Designing a minibinder for a xylose isomerase-like TIM barrel protein

The target is a xylose isomerase-like TIM barrel domain-containing protein from a Clostridia bacterium, possibly just one domain of it. Its site spans strands, helices and loops. The 69-residue binder lays a helix against the target and pairs its own strands with the target's. All structures and binding effects here are computed, not measured.

Target sequence: MSYEDQRKSVIDTLSEASKIVENAGITLILEPLNSLVNIAHKGHKGCFLNSAREGAKIIREINHKSIQLLFDIYHMQIMEGNVLSTIENNIDIISHIEGAGVPGRHELWMGELNYSNIIKRINELGYKEYFGLEYLPTVDSEKSLEMTKELLSC

Starting binder: SKSEEFKKKILEAIKKKAKKVKFIDDPKANSIPVNGLTLHFLKKKPKPKKIKEGGGFKIVAYMLRKIKR

Backbone model:
Amino acid sequence: MSYEDQRKSVIDTLSEASKIVENAGITLILEPLNSLVNIAHKGHKGCFLNSAREGAKIIREINHKSIQLLFDIYHMQIMEGNVLSTIENNIDIISHIEGAGVPGRHELWMGELNYSNIIKRINELGYKEYFGLEYLPTVDSEKSLEMTKELLSC
Amino acid sequence: SKSEEFKKKILEAIKKKAKKVKFIDDPKANSIPVNGLTLHFLKKKPKPKKIKEGGGFKIVAYMLRKIKR
Repeated sequence: MSYEDQRKSVIDTLSEASKIVENAGITLILEPLNSLVNIAHKGHKGCFLNSAREGAKIIREINHKSIQLLFDIYHMQIMEGNVLSTIENNIDIISHIEGAGVPGRHELWMGELNYSNIIKRINELGYKEYFGLEYLPTVDSEKSLEMTKELLSC
Repeated sequence: SKSEEFKKKILEAIKKKAKKVKFIDDPKANSIPVNGLTLHFLKKKPKPKKIKEGGGFKIVAYMLRKIKR
């Protein structure tokens, strides 16, 4: 199937699914993934949806409160960058945000992203949902998580 | 058509999964693929309480493991 045929099929399917999941009290959350990193647990070569810009267009075309966006900063930094502007422009349809360091998918203080500033901006936008930590610890996992939580409380 | 049959299979999968999703506080506990999408099924508890965690949002962690040798 062409991309446009797949895109249309996804929109049609999720439009019908929106009523089913709403009646069950469920929100479906789409997660765009990076398609550039060819390492297990760090990338998803061949995924259909690899852009938050495109994911947002699909979600807005469906136009149903039960279909929302999972914005994974790790994946979208790799694919698109401009992560703060993207979050700001789409905060109305984001139900879950995740983070990890880029490159490497390690702790938030590792790599090129300023997570202290990102967290500050997310809070300024009034985001009250979950922040997900999906990453590969570089030290003992409990110690790594403790240090990460201290950063997130700033 | 193949497109309609594919859509029907995915809708059935979503319907079956939706019946089994329970109230949880883990946004990624349930997922299925749809045309190369990863869809997560989120069913939050209806009772909001005061949340006093880092910056006013809740934290959840998923530790990735290295691929087994």

Each trial makes one replacement in the baseline, the best binder so far.

1. The binder's loop residue Tyr62 touches the target's Glu134 and forms backbone hydrogen bonds with Leu133 and Tyr135. Does Tyr62Phe strengthen binding? No, predicted binding gets weaker. Phe62 touches only Leu133, and those hydrogen bonds disappear. The hydroxyl may help seat the loop in partly polar surroundings.

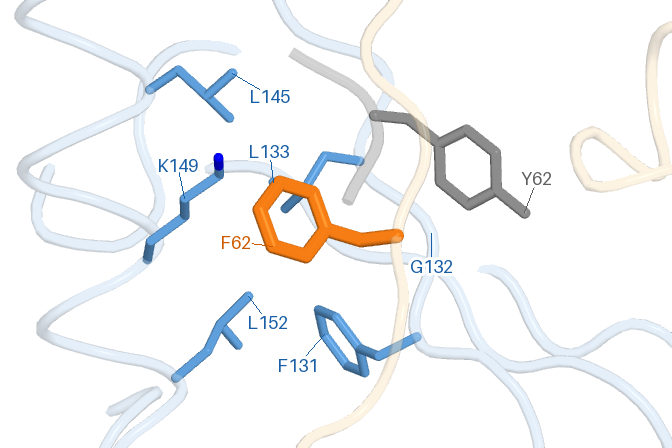
Tyr62Phe near the target's Gly132, Leu133 and Leu145, with the old side chain gray, the new one orange and target residues blue. Dashes in these pictures mark polar contacts in a single prediction; the description keeps to bonds found in a majority of the models.

2. His40, in a binder strand, pairs its backbone with the target's Ile29, contacts Ile29 and Leu70, and hydrogen-bonds to Glu31. How does His40Met alter the interaction? The modelled interaction is greatly diminished, and the binder cannot be placed reliably. Methionine is a poor hydrogen-bonding partner, so probably cannot stand in for histidine beside Glu31.

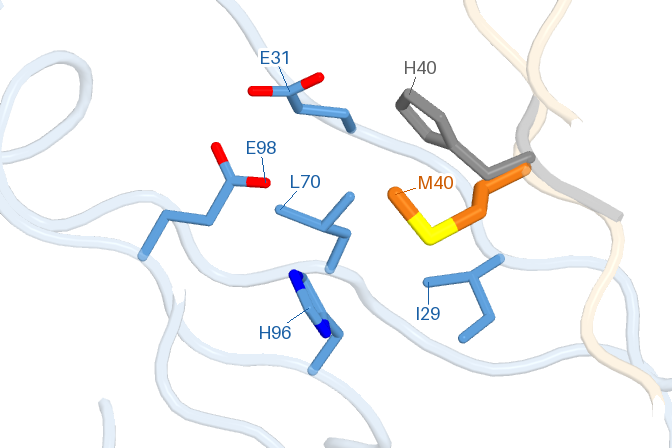
His40Met with the target's Ile29, Glu31 and Leu70.

3. The binder's Pro46 lies in a loop, without lasting target contact. Does Pro46Lys weaken or strengthen binding? It strengthens predicted binding and joins the baseline. Lys46 makes no lasting contact either, so the interface offers no explanation. Freeing the loop from proline's rigid ring might help.

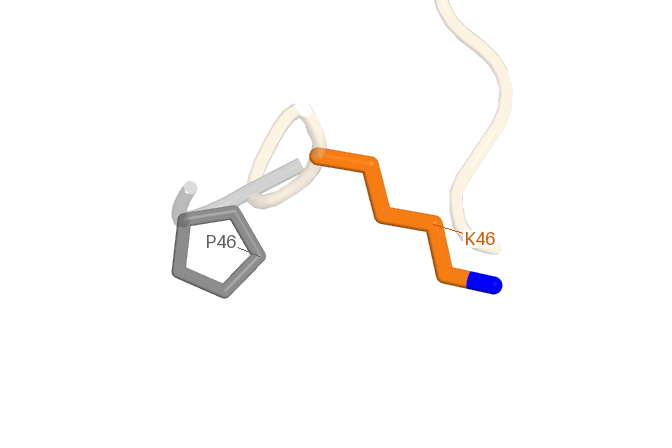
Pro46Lys, with no target residue close enough to draw.

4. Phe6, in the binder's helix, rests against the target's Met1, Gln6, Ser9 and Val10. What consequence does Phe6Ser have? Predicted binding becomes much weaker. Ser6 holds none of these contacts, and the binder's Ser3 loses its hydrogen bond to the target's Ser9. The large ring likely anchors this end of the helix.

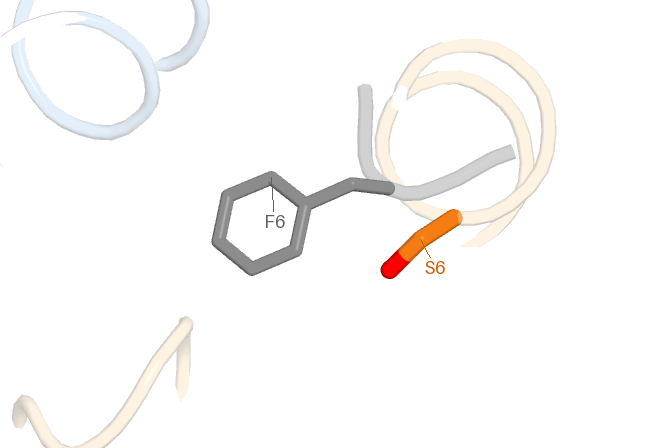
Phe6Ser, with no target residue drawn.

5. The binder's strand residue Lys58 lies against the target's Tyr130, its backbone hydrogen-bonded to Glu129 and Phe131. Does Lys58Gly strengthen binding? No, computed binding gets weaker. Gly58 keeps the backbone bonds but loses the Tyr130 contact. Lysine's long hydrocarbon stem probably covers the ring, while glycine may also loosen the strand.

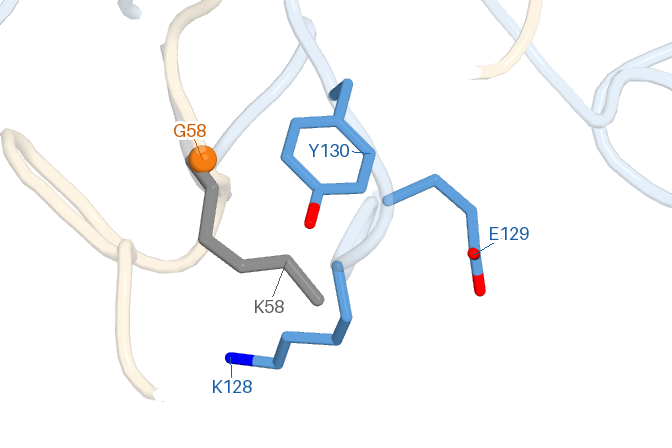
Lys58Gly with the target's Lys128, Glu129 and Tyr130.

6. Asp25, in a binder loop, touches the target's Tyr130 and hydrogen-bonds to it, partly through backbone. How does Asp25Ser alter the interaction? The predicted interaction is sharply diminished, with no dependable binding arrangement. Serine is shorter and uncharged, and presumably cannot replace the carboxylate as a partner for tyrosine.

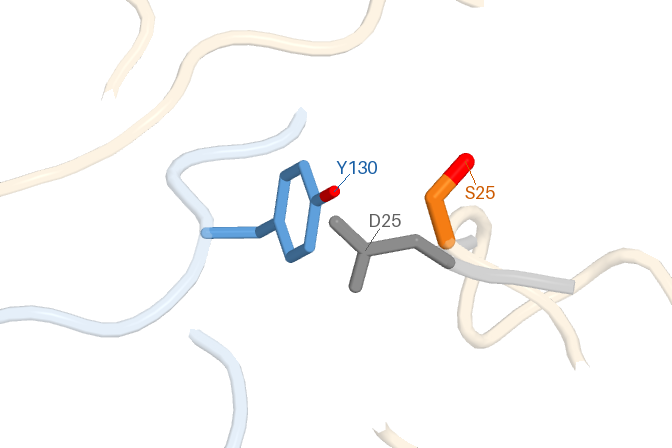
Asp25Ser with the target's Tyr130.

7. Near the binder's tail, Ile67 touches the target's His41. Does Ile67Asn weaken or strengthen binding? Neither; predicted binding is about steady, and the baseline stays. Asn67 has no persistent target contact, which suggests that isoleucine's hydrophobic contact here contributes little.

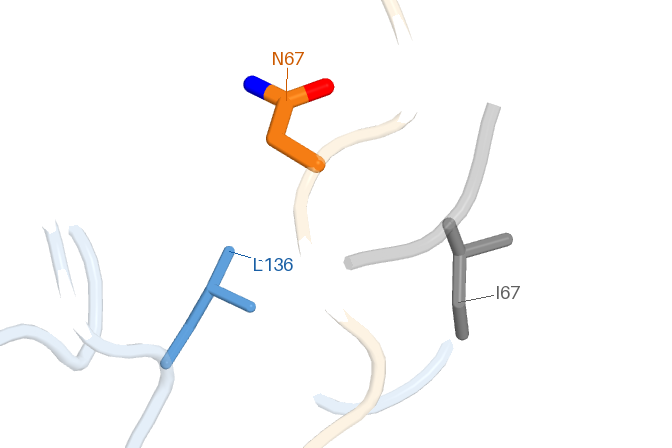
Ile67Asn near the target's Leu136.

8. The binder's loop residue Met63 sits against the target's Tyr135, Pro137, Ser141 and Leu145. What consequence does Met63Leu have? Modelled binding becomes stronger, and the replacement is carried forward. Leu63 keeps these contacts except Leu145, so added contact is not the explanation. A less flexible hydrophobic side chain may settle more readily against the tyrosine and proline rings.

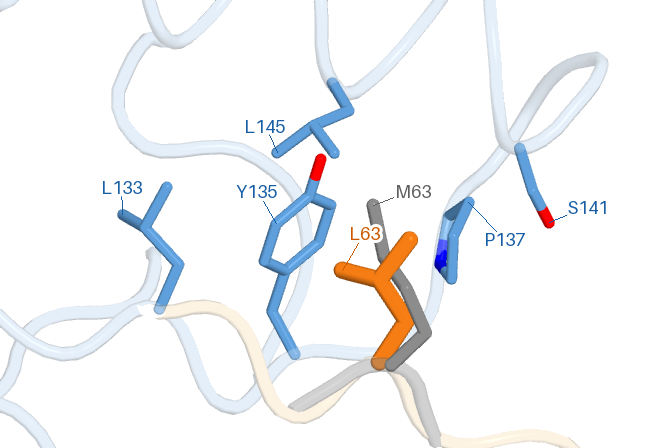
Met63Leu with the target's Tyr135, Pro137, Ser141 and Leu145.

9. Lys66, in the binder's tail, has no stable target contact. Does Lys66Leu strengthen binding? No, predicted binding gets weaker. Leu66 reaches the target's Tyr135 and Pro137, but among other shifts the binder's Asp25 loses its backbone hydrogen bond to Tyr130, and its Phe57 leaves Ile122. The local gain may come at the expense of the wider fit.

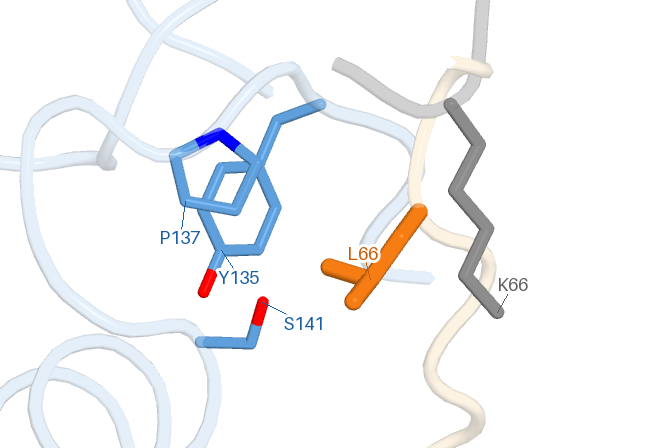
Lys66Leu with the target's Tyr135, Pro137 and Ser141.

10. With Leu63 in the baseline, the binder's Lys58 touches the target's Glu129 and Tyr130 while pairing with Glu129 and Phe131. How does Lys58Gly alter the interaction now? The computed interaction is greatly diminished. Only the backbone pairing remains at this position, and the binder's Asp25 loses a hydrogen bond to Tyr130. These binder residues may support each other around that ring.

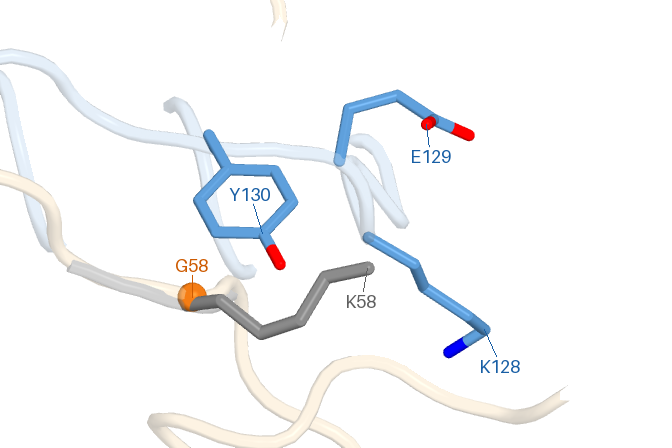
Lys58Gly in the Leu63 binder, with the target's Lys128, Glu129 and Tyr130.

11. Ile59, in the same binder strand, nestles against the target's Leu133 and Leu152. Does Ile59Gly weaken or strengthen binding? It severely weakens predicted binding, leaving the binder's placement uncertain. Glycine probably leaves a hydrophobic gap beside the leucines and makes the strand less stable.

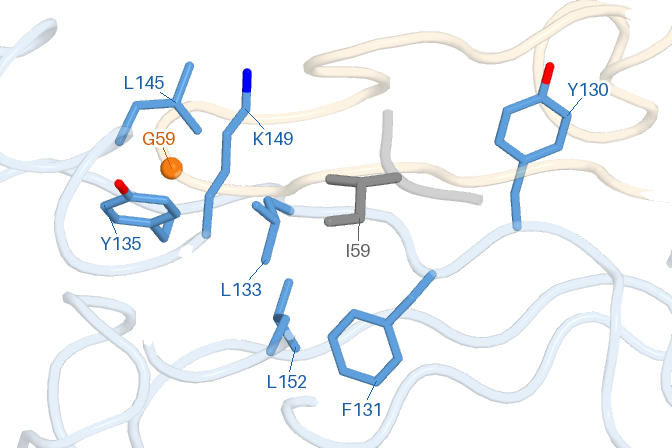
Ile59Gly overlaid on the baseline complex, with the target's Leu133, Leu145 and Leu152.

12. Lys7, in the binder's helix, touches the target's Ser9 and forms a salt bridge with Asp12. What consequence does Lys7Tyr have? Predicted binding becomes far weaker. Tyr7 contacts Asp12 and Thr13 without the salt bridge, and the binder's Ser3, Phe6 and Leu11 also lose contacts. This acidic surface seems to prefer a flexible positive side chain to a bulky ring.

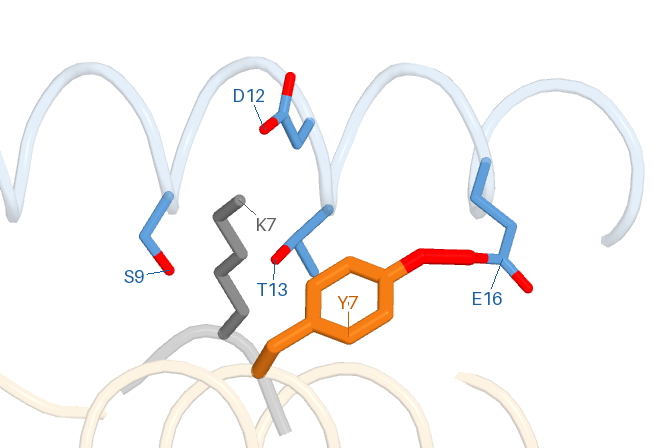
Lys7Tyr with the target's Ser9, Asp12, Thr13 and Glu16.

13. The binder's strand residue Val60 touches the target's Tyr130 and forms backbone hydrogen bonds with Phe131 and Leu133. Does Val60Ile strengthen binding? Yes, it strengthens predicted binding and enters the baseline. Ile60 keeps the same partners. The binder's Ile59 now reaches Lys149 and its Tyr62 reaches Glu98, though its Leu63 leaves Ser141. Isoleucine retains the branching that suits strands, and its extra carbon may fill the space better.

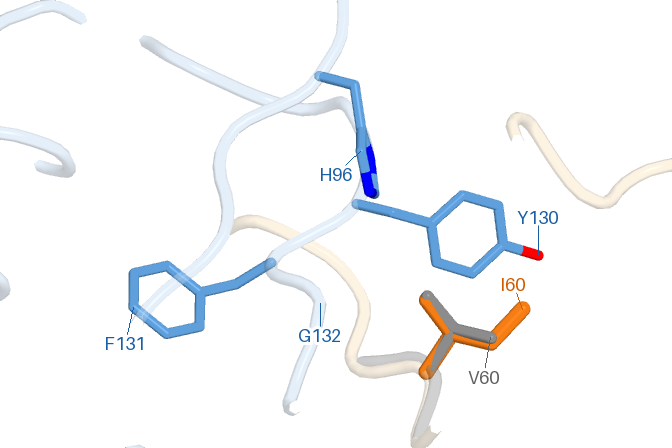
Val60Ile with the target's His96, Tyr130, Phe131 and Gly132.

14. In this baseline, the binder's Lys66 touches the target's Leu136. How does Lys66Leu alter the interaction here? It leaves the predicted interaction essentially unaltered and is not kept. Leu66 also touches Leu136, perhaps doing just what lysine's stem did. In neither setting does leucine offer an advantage.

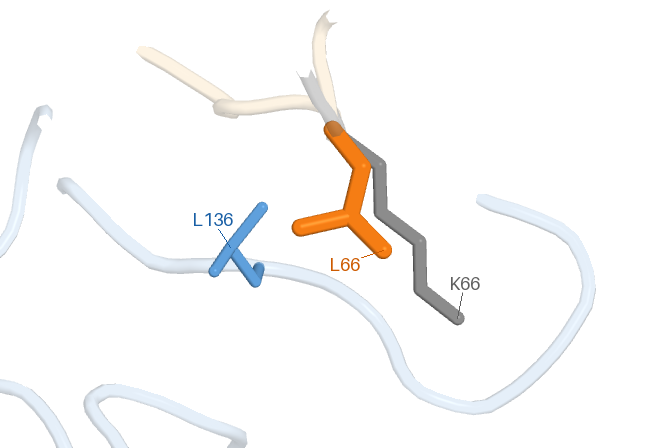
Lys66Leu with the target's Leu136.

15. With Ile60 nearby, the binder's Lys58 still contacts the target's Tyr130 and pairs with Glu129 and Phe131. Does Lys58Gly weaken or strengthen binding in this setting? It weakens modelled binding. The backbone bonds survive, but Tyr130 loses its contacts with binder positions 58 and 27 and its hydrogen bond to Asp25. Again, strand pairing alone appears unable to make up for the side chain.

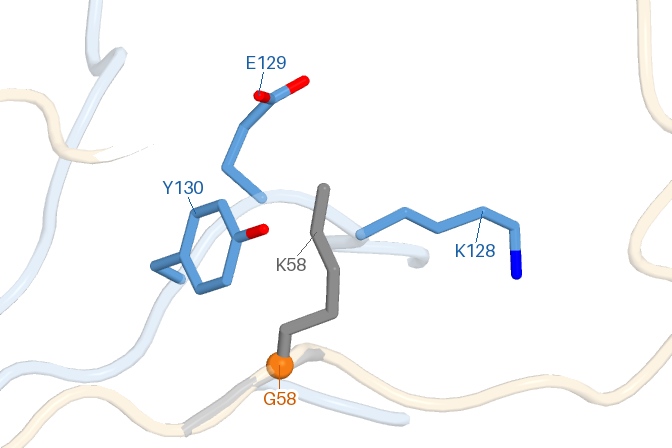
Lys58Gly in the Ile60 binder, with the target's Lys128, Glu129 and Tyr130.

16. The binder's strand residue Leu42 pairs its backbone with the target's Thr27 and leans on Ile29. What consequence does Leu42Ala have? Virtually none; predicted binding is about the same, and the baseline stays. Ala42 keeps the pairing but loses Ile29, suggesting that the backbone matters more than the side chain here.

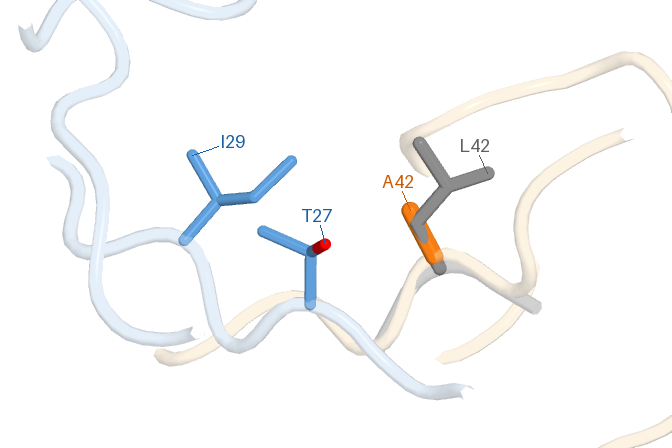
Leu42Ala with the target's Thr27 and Ile29.

The best design combines Pro46Lys, Met63Leu and Val60Ile. It is predicted to bind far better than the starting binder, with a confidently modelled interface.

Final binder: SKSEEFKKKILEAIKKKAKKVKFIDDPKANSIPVNGLTLHFLKKKKKPKKIKEGGGFKIIAYLLRKIKR

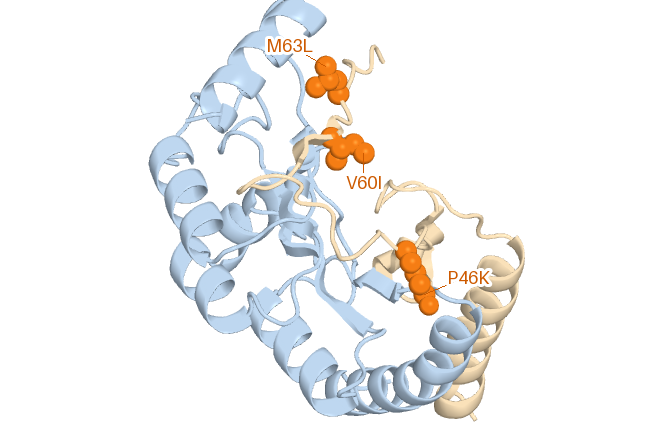
The final complex, with the target pale blue, the binder pale orange, and Lys46, Ile60 and Leu63 as orange spheres.

For this target, the predictions favor paired strands backed by well-matched side chains. The binder needs large hydrophobic residues at positions 6 and 59, facing the target's Val10 and its Leu133 and Leu152, respectively. Polar partners matter too: His40 for the target's Glu31, Lys7 for its Asp12, and Asp25 for its Tyr130. That tyrosine is also covered by the binder's Lys58 and Ile60. The models prefer isoleucine to valine at binder position 60, tyrosine to phenylalanine at 62, leucine to methionine at 63 and, away from the interface, lysine to proline at 46.

Positions 42 and 67 tolerate the replacements tried, and leucine at 66 brings no predicted gain. The predictions argue against glycine at 58 or 59, serine at 6 or 25, and trading the salt bridge at 7 or the hydrogen bond at 40 for nonpolar contact.